The target was a homing endonuclease LAGLIDADG domain-containing protein from Actinomadura.

Target sequence: MTVRPPVPPFSERDYTRGLVDADGSLGFTARGYPFIGFTTASSAMIEYFCEKVFEVTGRQRVVNRNKRDGVYNLMVTMEAALEMADWMYYKDCLALERKAARAVSISTWSRPPGMRARSARRRWTEAEDAAIWSMTIPDAAQSLGRTEKSIQMRRWMLQGTHGKQPGASR

Starting minibinder sequence: MSEINKEFMEAMRNGDLERMVELFEEMSSSQEMQLEIDLYDAGLADDEDIDDLYEAMKEHGLYIEEDQ

A model of the two together, with the target as the first chain:
């Protein structure tokens, strides 16, 4: 892929907004959760977009290239989507009308009462990783102050990172 | 929600990483994006869980012949 961002100086807010206007999506899930997505076949472009997401929101996303169509996806949700929307679609910017309207909706979204709080992502410790193998999932969840789904996911991740050999599956 | 996403979520509940990779490799980029949306909607992942999931799948052979 030969498409690359311009050489500085340039307005990164305007440039990134242009990328979303052309190849991005803004919206809400069926339950009303905001998201911004960006797709491209260019590794340089997805790395650039990922970098801006990190700089604006602090959210570092894993880059994925689809094997079947060679396209990269990046998505940000919740408060990160709000922050990106506000940064890209500032007052009086030049934008596609439909996208700008959606960006306004996203930037004014607030987490409903009763929804799981925005995670500051409590990092797993070595002690916690060891503990989840020595108890039942309900007991680990209660003991560690994490959800049962979080325990199940962590066990799965630790099993994958500990037990995989090159070529173990496809 | 699509059938492949239901199967993925069931594999995820069961910790079946090999099945998850099989299903994910059958998805187009559009289906992958929809899967993320559906995972958020179902409450099965939040914040950085999706990133951890993709890293685990990569270590289990997803995209093994792909970009770095």
């Amino acid at each position: 892929m030969t498409v690359r961002p311009p050489v500085p100086p340039f307005s990164e807010r305007d440039y990134t907004r242009g990328l979303v206007d052309a190849d991005g999506s803004l919206g809400f899930t069926a339950r009303g959760y905001p998201f911004i997505g960006f797709t491209t076949a260019s590794s340089a472009m997805i790395e650039y977009f990922c970098e801006k997401v990190f700089e604006v929101t602090g959210r570092q996303r894993v880059v994925n290239r689809n094997k079947r169509d060679g396209v990269y996806n990046l998505m940000v949700t919740m408060e990160a989507a709000l922050e990106m929307a506000d940064w890209m679609y500032y007052k009086d910017c030049l934008a596609l009308e439909r996208k700008a309207a959606r960006a306004v909706s996203i930037s004014t979204w607030s987490r409903p009462p009763g929804m799981r709080a925005r995670s500051a992502r409590r990092r797993w410790t070595e002690a916690e990783d060891a503990a989840i193998w020595s108890m039942t999932i309900p007991d680990a969840a209660q003991s560690l102050g994490r959800t049962e789904k979080s325990i199940q996911m962590r066990r799965w991740m630790l099993q994958g990172t500990h037990g995989k050999q090159p070529g173990a599956s496809r | 929600m699509s059938e492949i996403n239901k199967e993925f979520m069931e594999a995820m509940r069961n910790g079946d990483l090999e099945r998850m990779v099989e299903l994910f490799e059958e998805m187009s980029s559009s289906q992958e994006m929809q899967l993320e949306i559906d995972l958020y909607d179902a409450g099965l992942a939040d914040d950085e869980d999706i990133d951890d999931l993709y890293e685990a799948m990569k270590e289990h052979g997803l995209y093994i012949e792909e970009d770095q």

All complexes were modeled, and all binding outcomes were predicted from them rather than measured.

## Design 1: Met12 and Tyr63

Changing binder methionine 12 to tyrosine and tyrosine 63 to histidine was predicted to strengthen binding. In helix 1, Tyr12 kept methionine's contact with target Met153 and also reached Lys149, while loop residue His63 largely let go of target Lys67. Binder Asp49 and Asp52 gained hydrogen bonds to target Thr147 and Ser150, respectively. Neither substitution could be credited alone. This design became the parent, the basis for further changes and comparisons.

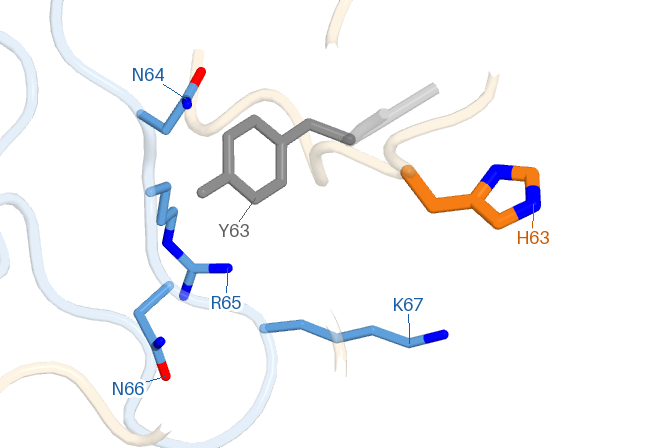
Tyrosine 63 (gray) to histidine (orange), with target Asn64, Arg65, Asn66 and Lys67 in blue. Throughout, dashed lines are the polar contacts of just the one model drawn; the discussion ignores those that don't recur across predictions.

## Design 2: Asp41 and Asp47

The calculation disfavored changing binder aspartate 41 to glutamine and aspartate 47 to serine. In helix 3, Gln41 lost aspartate's side-chain hydrogen bonds to target Thr29 and the Arg31 backbone, whereas Ser47 in helix 4 still bonded to target Thr77. This suggested, without proving, that the cost lay at position 41.

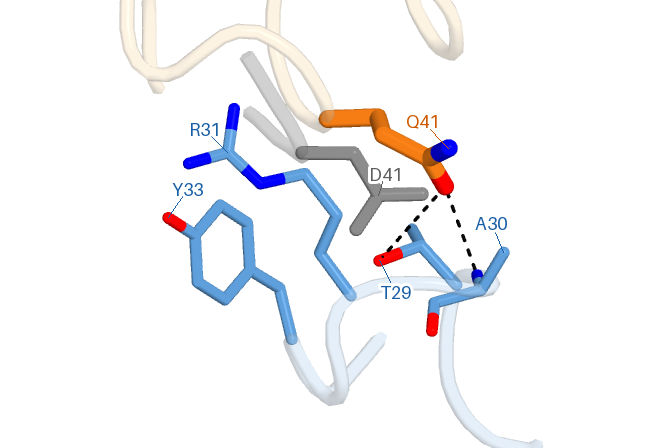
Aspartate 41 to glutamine, beside target Thr29, Ala30 and Arg31.

## Design 3: Ser29

Changing binder serine 29 to aspartate was expected to reduce affinity greatly. This helix 3 serine had rested against target Asn66 and hydrogen-bonded to Asp69 and, through its backbone, Asn73. The variant could not be placed reliably, but a larger, negative side chain plausibly crowded the site and repelled target Asp69.

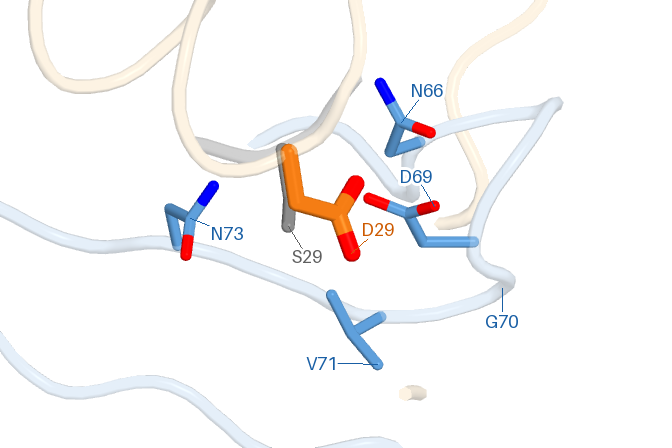
Serine 29 to aspartate, overlaid on the parent's pose near target Asn66, Asp69 and Asn73.

## Design 4: Asp49 and Asp51

Predicted binding was essentially unchanged by converting binder aspartate 49 to asparagine and aspartate 51 to histidine, and the parent was retained. Helix 4 gave up salt bridges to target Arg116, Arg61 and Arg121, while His51 found a hydrogen bond to the backbone of target Gln60. Those charge pairs were apparently dispensable or compensated.

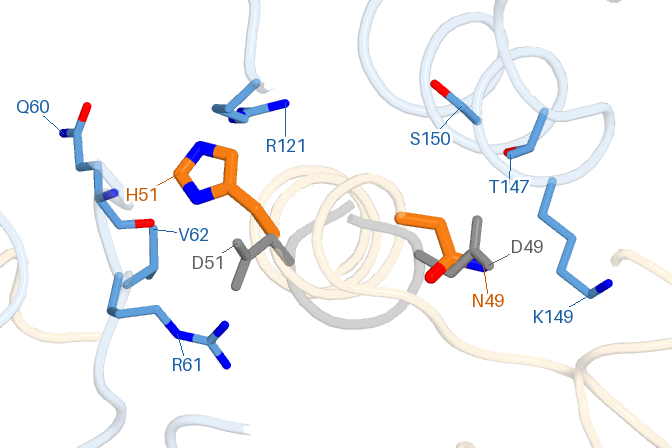
Aspartate 49 to asparagine and aspartate 51 to histidine, with target Gln60, Arg61, Arg121 and Thr147.

## Design 5: Glu26 and Glu36

With glutamate 26 changed to arginine and glutamate 36 to aspartate, the design was less likely to bind, by the model. Position 26 in helix 2 kept its backbone hydrogen bond to target Arg68, and position 36 in helix 3 still lay against target Met75. The contacts did not explain the decline.

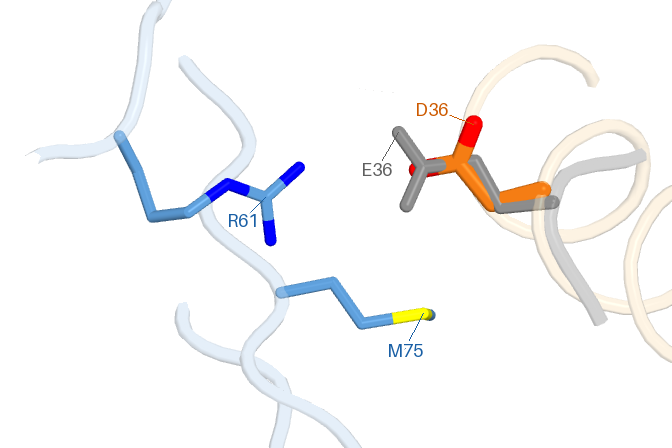
Glutamate 36 to aspartate, near target Arg61 and Met75.

## Design 6: Asp46

The substitution of binder aspartate 46 to asparagine was predicted to weaken binding. Either residue in this loop only grazed target Arg116. Since the two are similar in size, the loss may have reflected electrostatic attraction, which acts without close contact.

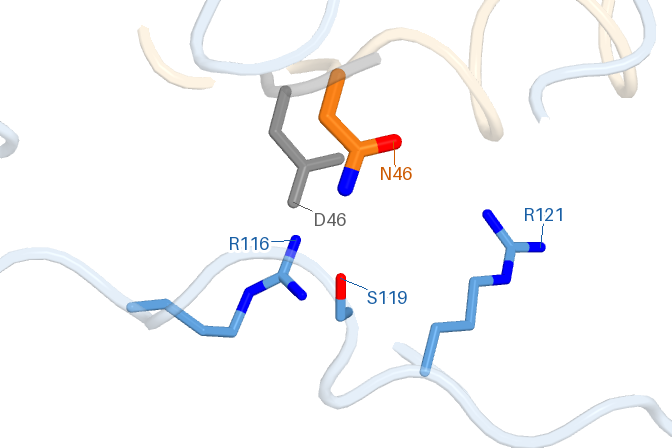
Aspartate 46 to asparagine, near target Arg116, Ser119 and Arg121.

## Design 7: Ile37

Changing binder isoleucine 37 to phenylalanine left expected affinity about the same and was not carried forward. The ring preserved this helix 3 position's packing against target Phe35 and Met75 but lost Thr29. The hydrophobic patch seemed to accept either shape without rewarding extra bulk.

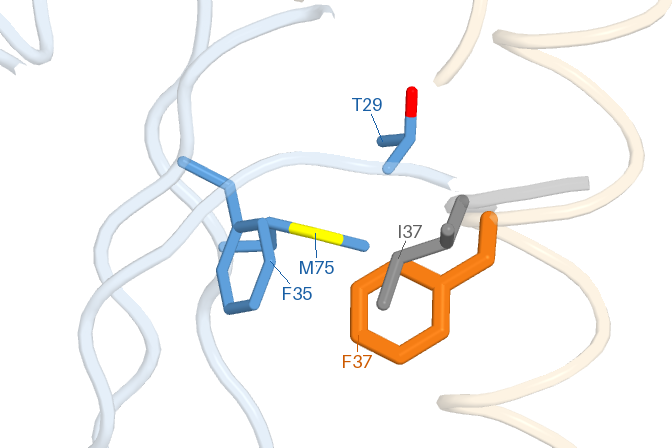
Isoleucine 37 to phenylalanine, with target Thr29, Phe35 and Met75.

## Design 8: Leu44 and Glu55

The calculation was indifferent to changing binder leucine 44 to serine and glutamate 55 to phenylalanine, so the parent stood. Loop residue 44 contributed little contact in either form. In helix 4, Phe55 stayed against target Val62 and added Met157, but the wider nonpolar contact brought no net gain in this pairing.

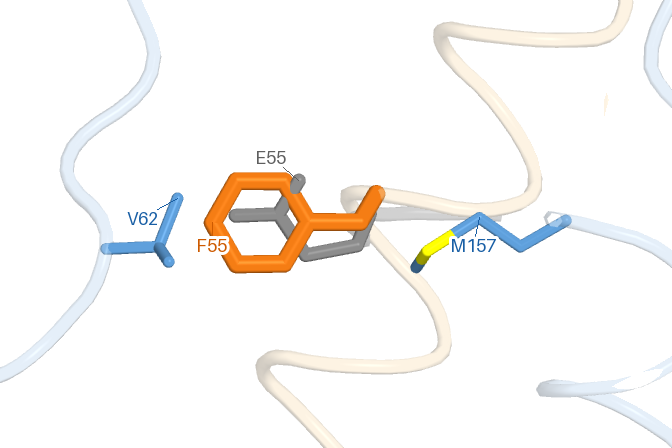
Glutamate 55 to phenylalanine, with target Val62 and Met157.

## Design 9: Asp52

Predicted binding was reduced on changing binder aspartate 52 to tryptophan. The indole reached from helix 4 to target Trp124 and Met157, but the hydrogen bond to Ser150 disappeared. A small polar partner apparently suited this site better than a broad ring.

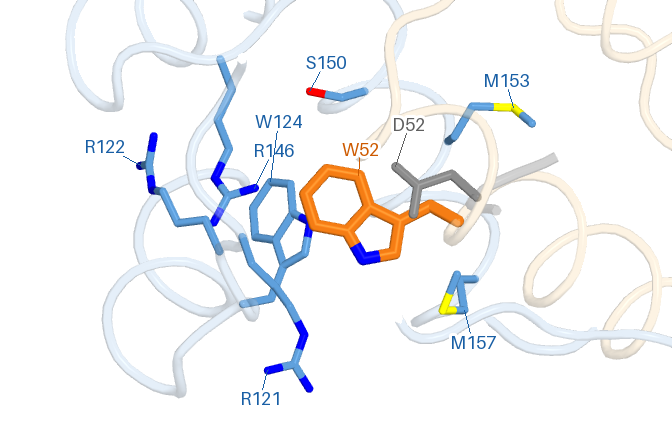
Aspartate 52 to tryptophan, among target Trp124, Ser150 and Met157.

## Design 10: Gln31 and Tyr54

Changing binder glutamine 31 to tyrosine and tyrosine 54 to arginine was expected to reduce affinity. Position 31 in helix 3 was peripheral before and after. In helix 4, Arg54 lost tyrosine's packing against target Val62 and merely brushed Met75, a plausible cause that the paired substitutions could not isolate.

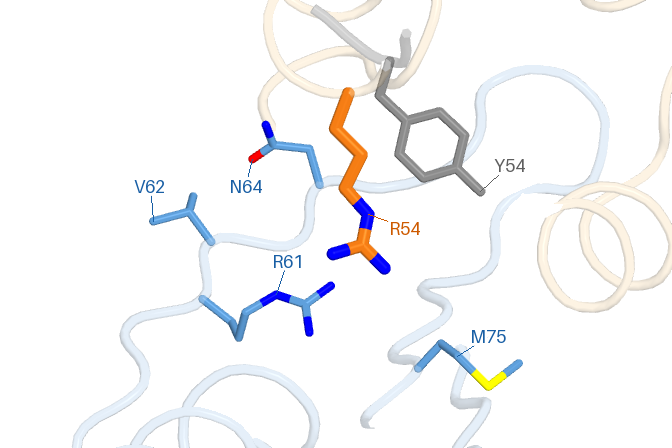
Tyrosine 54 to arginine, near target Arg61, Val62 and Met75.

## Design 11: Gly15

The substitution of binder glycine 15 to tyrosine was disfavored by the calculation. This loop position, previously without lasting contact, now touched target Lys149 and hydrogen-bonded to Gln152. These gains did not explain the result; the loop may have needed glycine's conformational freedom.

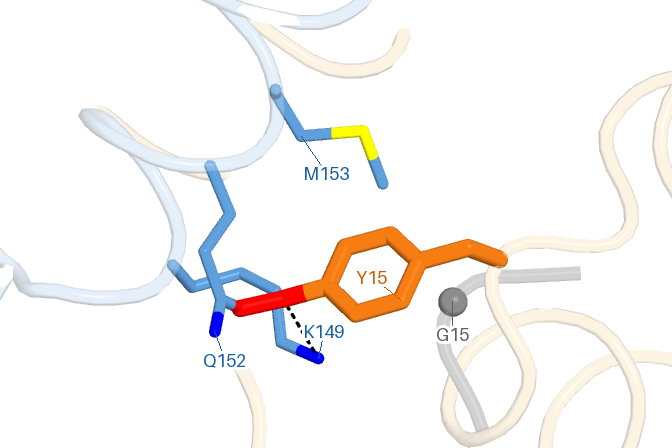
Glycine 15 to tyrosine, beside target Lys149, Gln152 and Met153.

## Design 12: Asp51 and Asp52

Changing binder aspartate 51 to tryptophan and aspartate 52 to valine made binding far less likely, by the model. The aspartates had supplied salt bridges to target Arg61 and Arg121 and a hydrogen bond to Ser150. No dependable complex emerged, so a mismatch between hydrophobic side chains and this polar surface remained an inference.

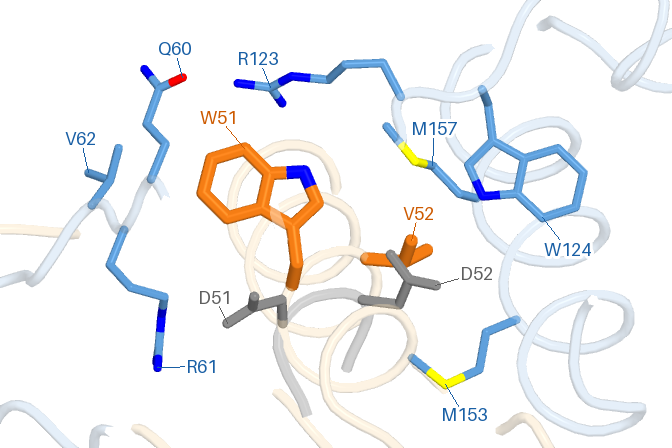
Aspartate 51 to tryptophan and aspartate 52 to valine, with target Arg61, Val62, Trp124 and Met153.

## Design 13: Tyr12

Predicted binding was about the same after changing binder tyrosine 12 to tryptophan, and tyrosine was kept. Trp12 still lay against target Lys149 and added a backbone hydrogen bond to it, but left Met153. The gain and loss may have offset each other.

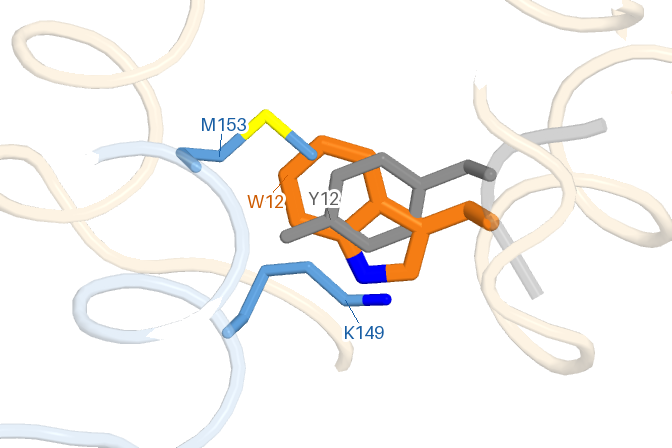
Tyrosine 12 to tryptophan, with target Lys149 and Met153.

## Design 14: Glu36

Changing binder glutamate 36 to glutamine was expected to enhance affinity, and this design became the parent. Both side chains packed against target Met75, while binder Asp47 gained contacts with target Val76 and Thr77. An amide of the same length may have been easier than a carboxylate to shield from water beside methionine.

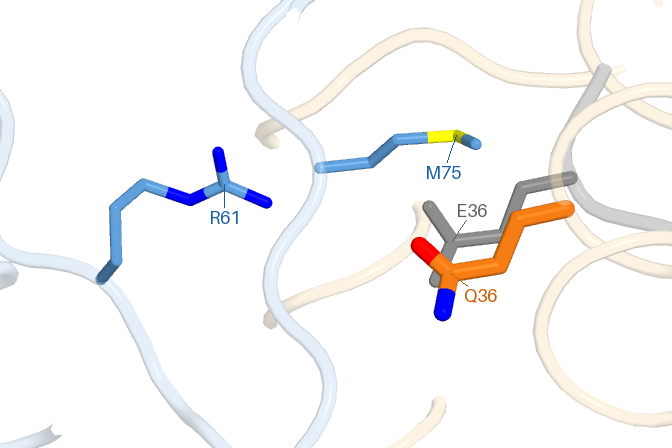
Glutamate 36 to glutamine, near target Arg61 and Met75.

## Design 15: Glu48

The substitution of binder glutamate 48 to methionine was predicted to weaken binding. This helix 4 residue traded a salt bridge with target Arg59 and contact with Ser119 for packing against Met153. The nonpolar contact apparently did not repay the loss of charge near the target's arginines.

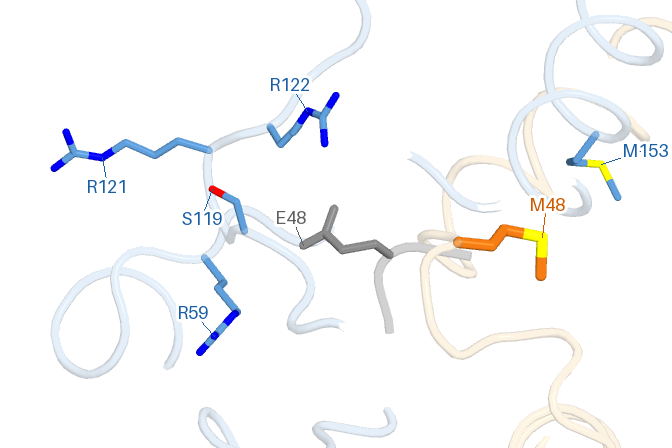
Glutamate 48 to methionine, with target Arg59, Ser119 and Met153.

## Design 16: Asp49

Changing binder aspartate 49 to glutamate was favored by the calculation and was adopted. Glu49 preserved the salt bridge from helix 4 to target Arg116 and added packing and a hydrogen bond with Thr147. Aspartate had made those contacts in an earlier parent, so the extra methylene perhaps made them easier to maintain.

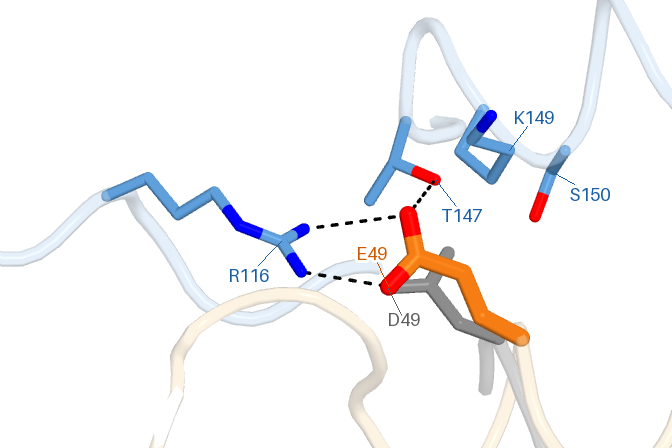
Aspartate 49 to glutamate, beside target Arg116 and Thr147.

## What the predictions favored

Design 16 was the best overall, with predicted binding greatly improved over the start. It carried methionine 12 to tyrosine, glutamate 36 to glutamine, aspartate 49 to glutamate and tyrosine 63 to histidine.

Final sequence: MSEINKEFMEAYRNGDLERMVELFEEMSSSQEMQLQIDLYDAGLADDEEIDDLYEAMKEHGLHIEEDQ

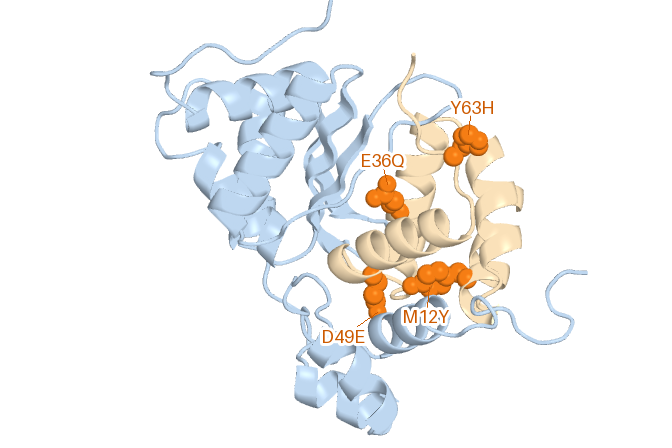
The final complex, with the target pale blue, the binder pale orange and the substituted side chains as orange spheres.

Binder helices 3 and 4 carried most of this confidently modeled interface. In helix 3, the predictions favored a small serine at 29 beside target Asp69, a neutral glutamine at 36 against target Met75 and, probably, a hydrogen-bonding aspartate at 41. Either hydrophobic residue tried at 37 served. Binder Tyr40, never varied, packed broadly against the target's strands.

Around helix 4, the predictions favored acidic side chains facing an arginine-rich surface: aspartate at 46 and 52, and glutamate at 48 and 49, although neutralizing 49 and 51 together was tolerated. Tyrosine at 54 appeared worth keeping, as did glycine at 15, and either tyrosine or tryptophan suited position 12.

The changes to avoid, by the model, were above all aspartate at 29 and a hydrophobic pair at 51 and 52. More generally, trading polar contacts for hydrophobic bulk was disfavored, even where it created new packing.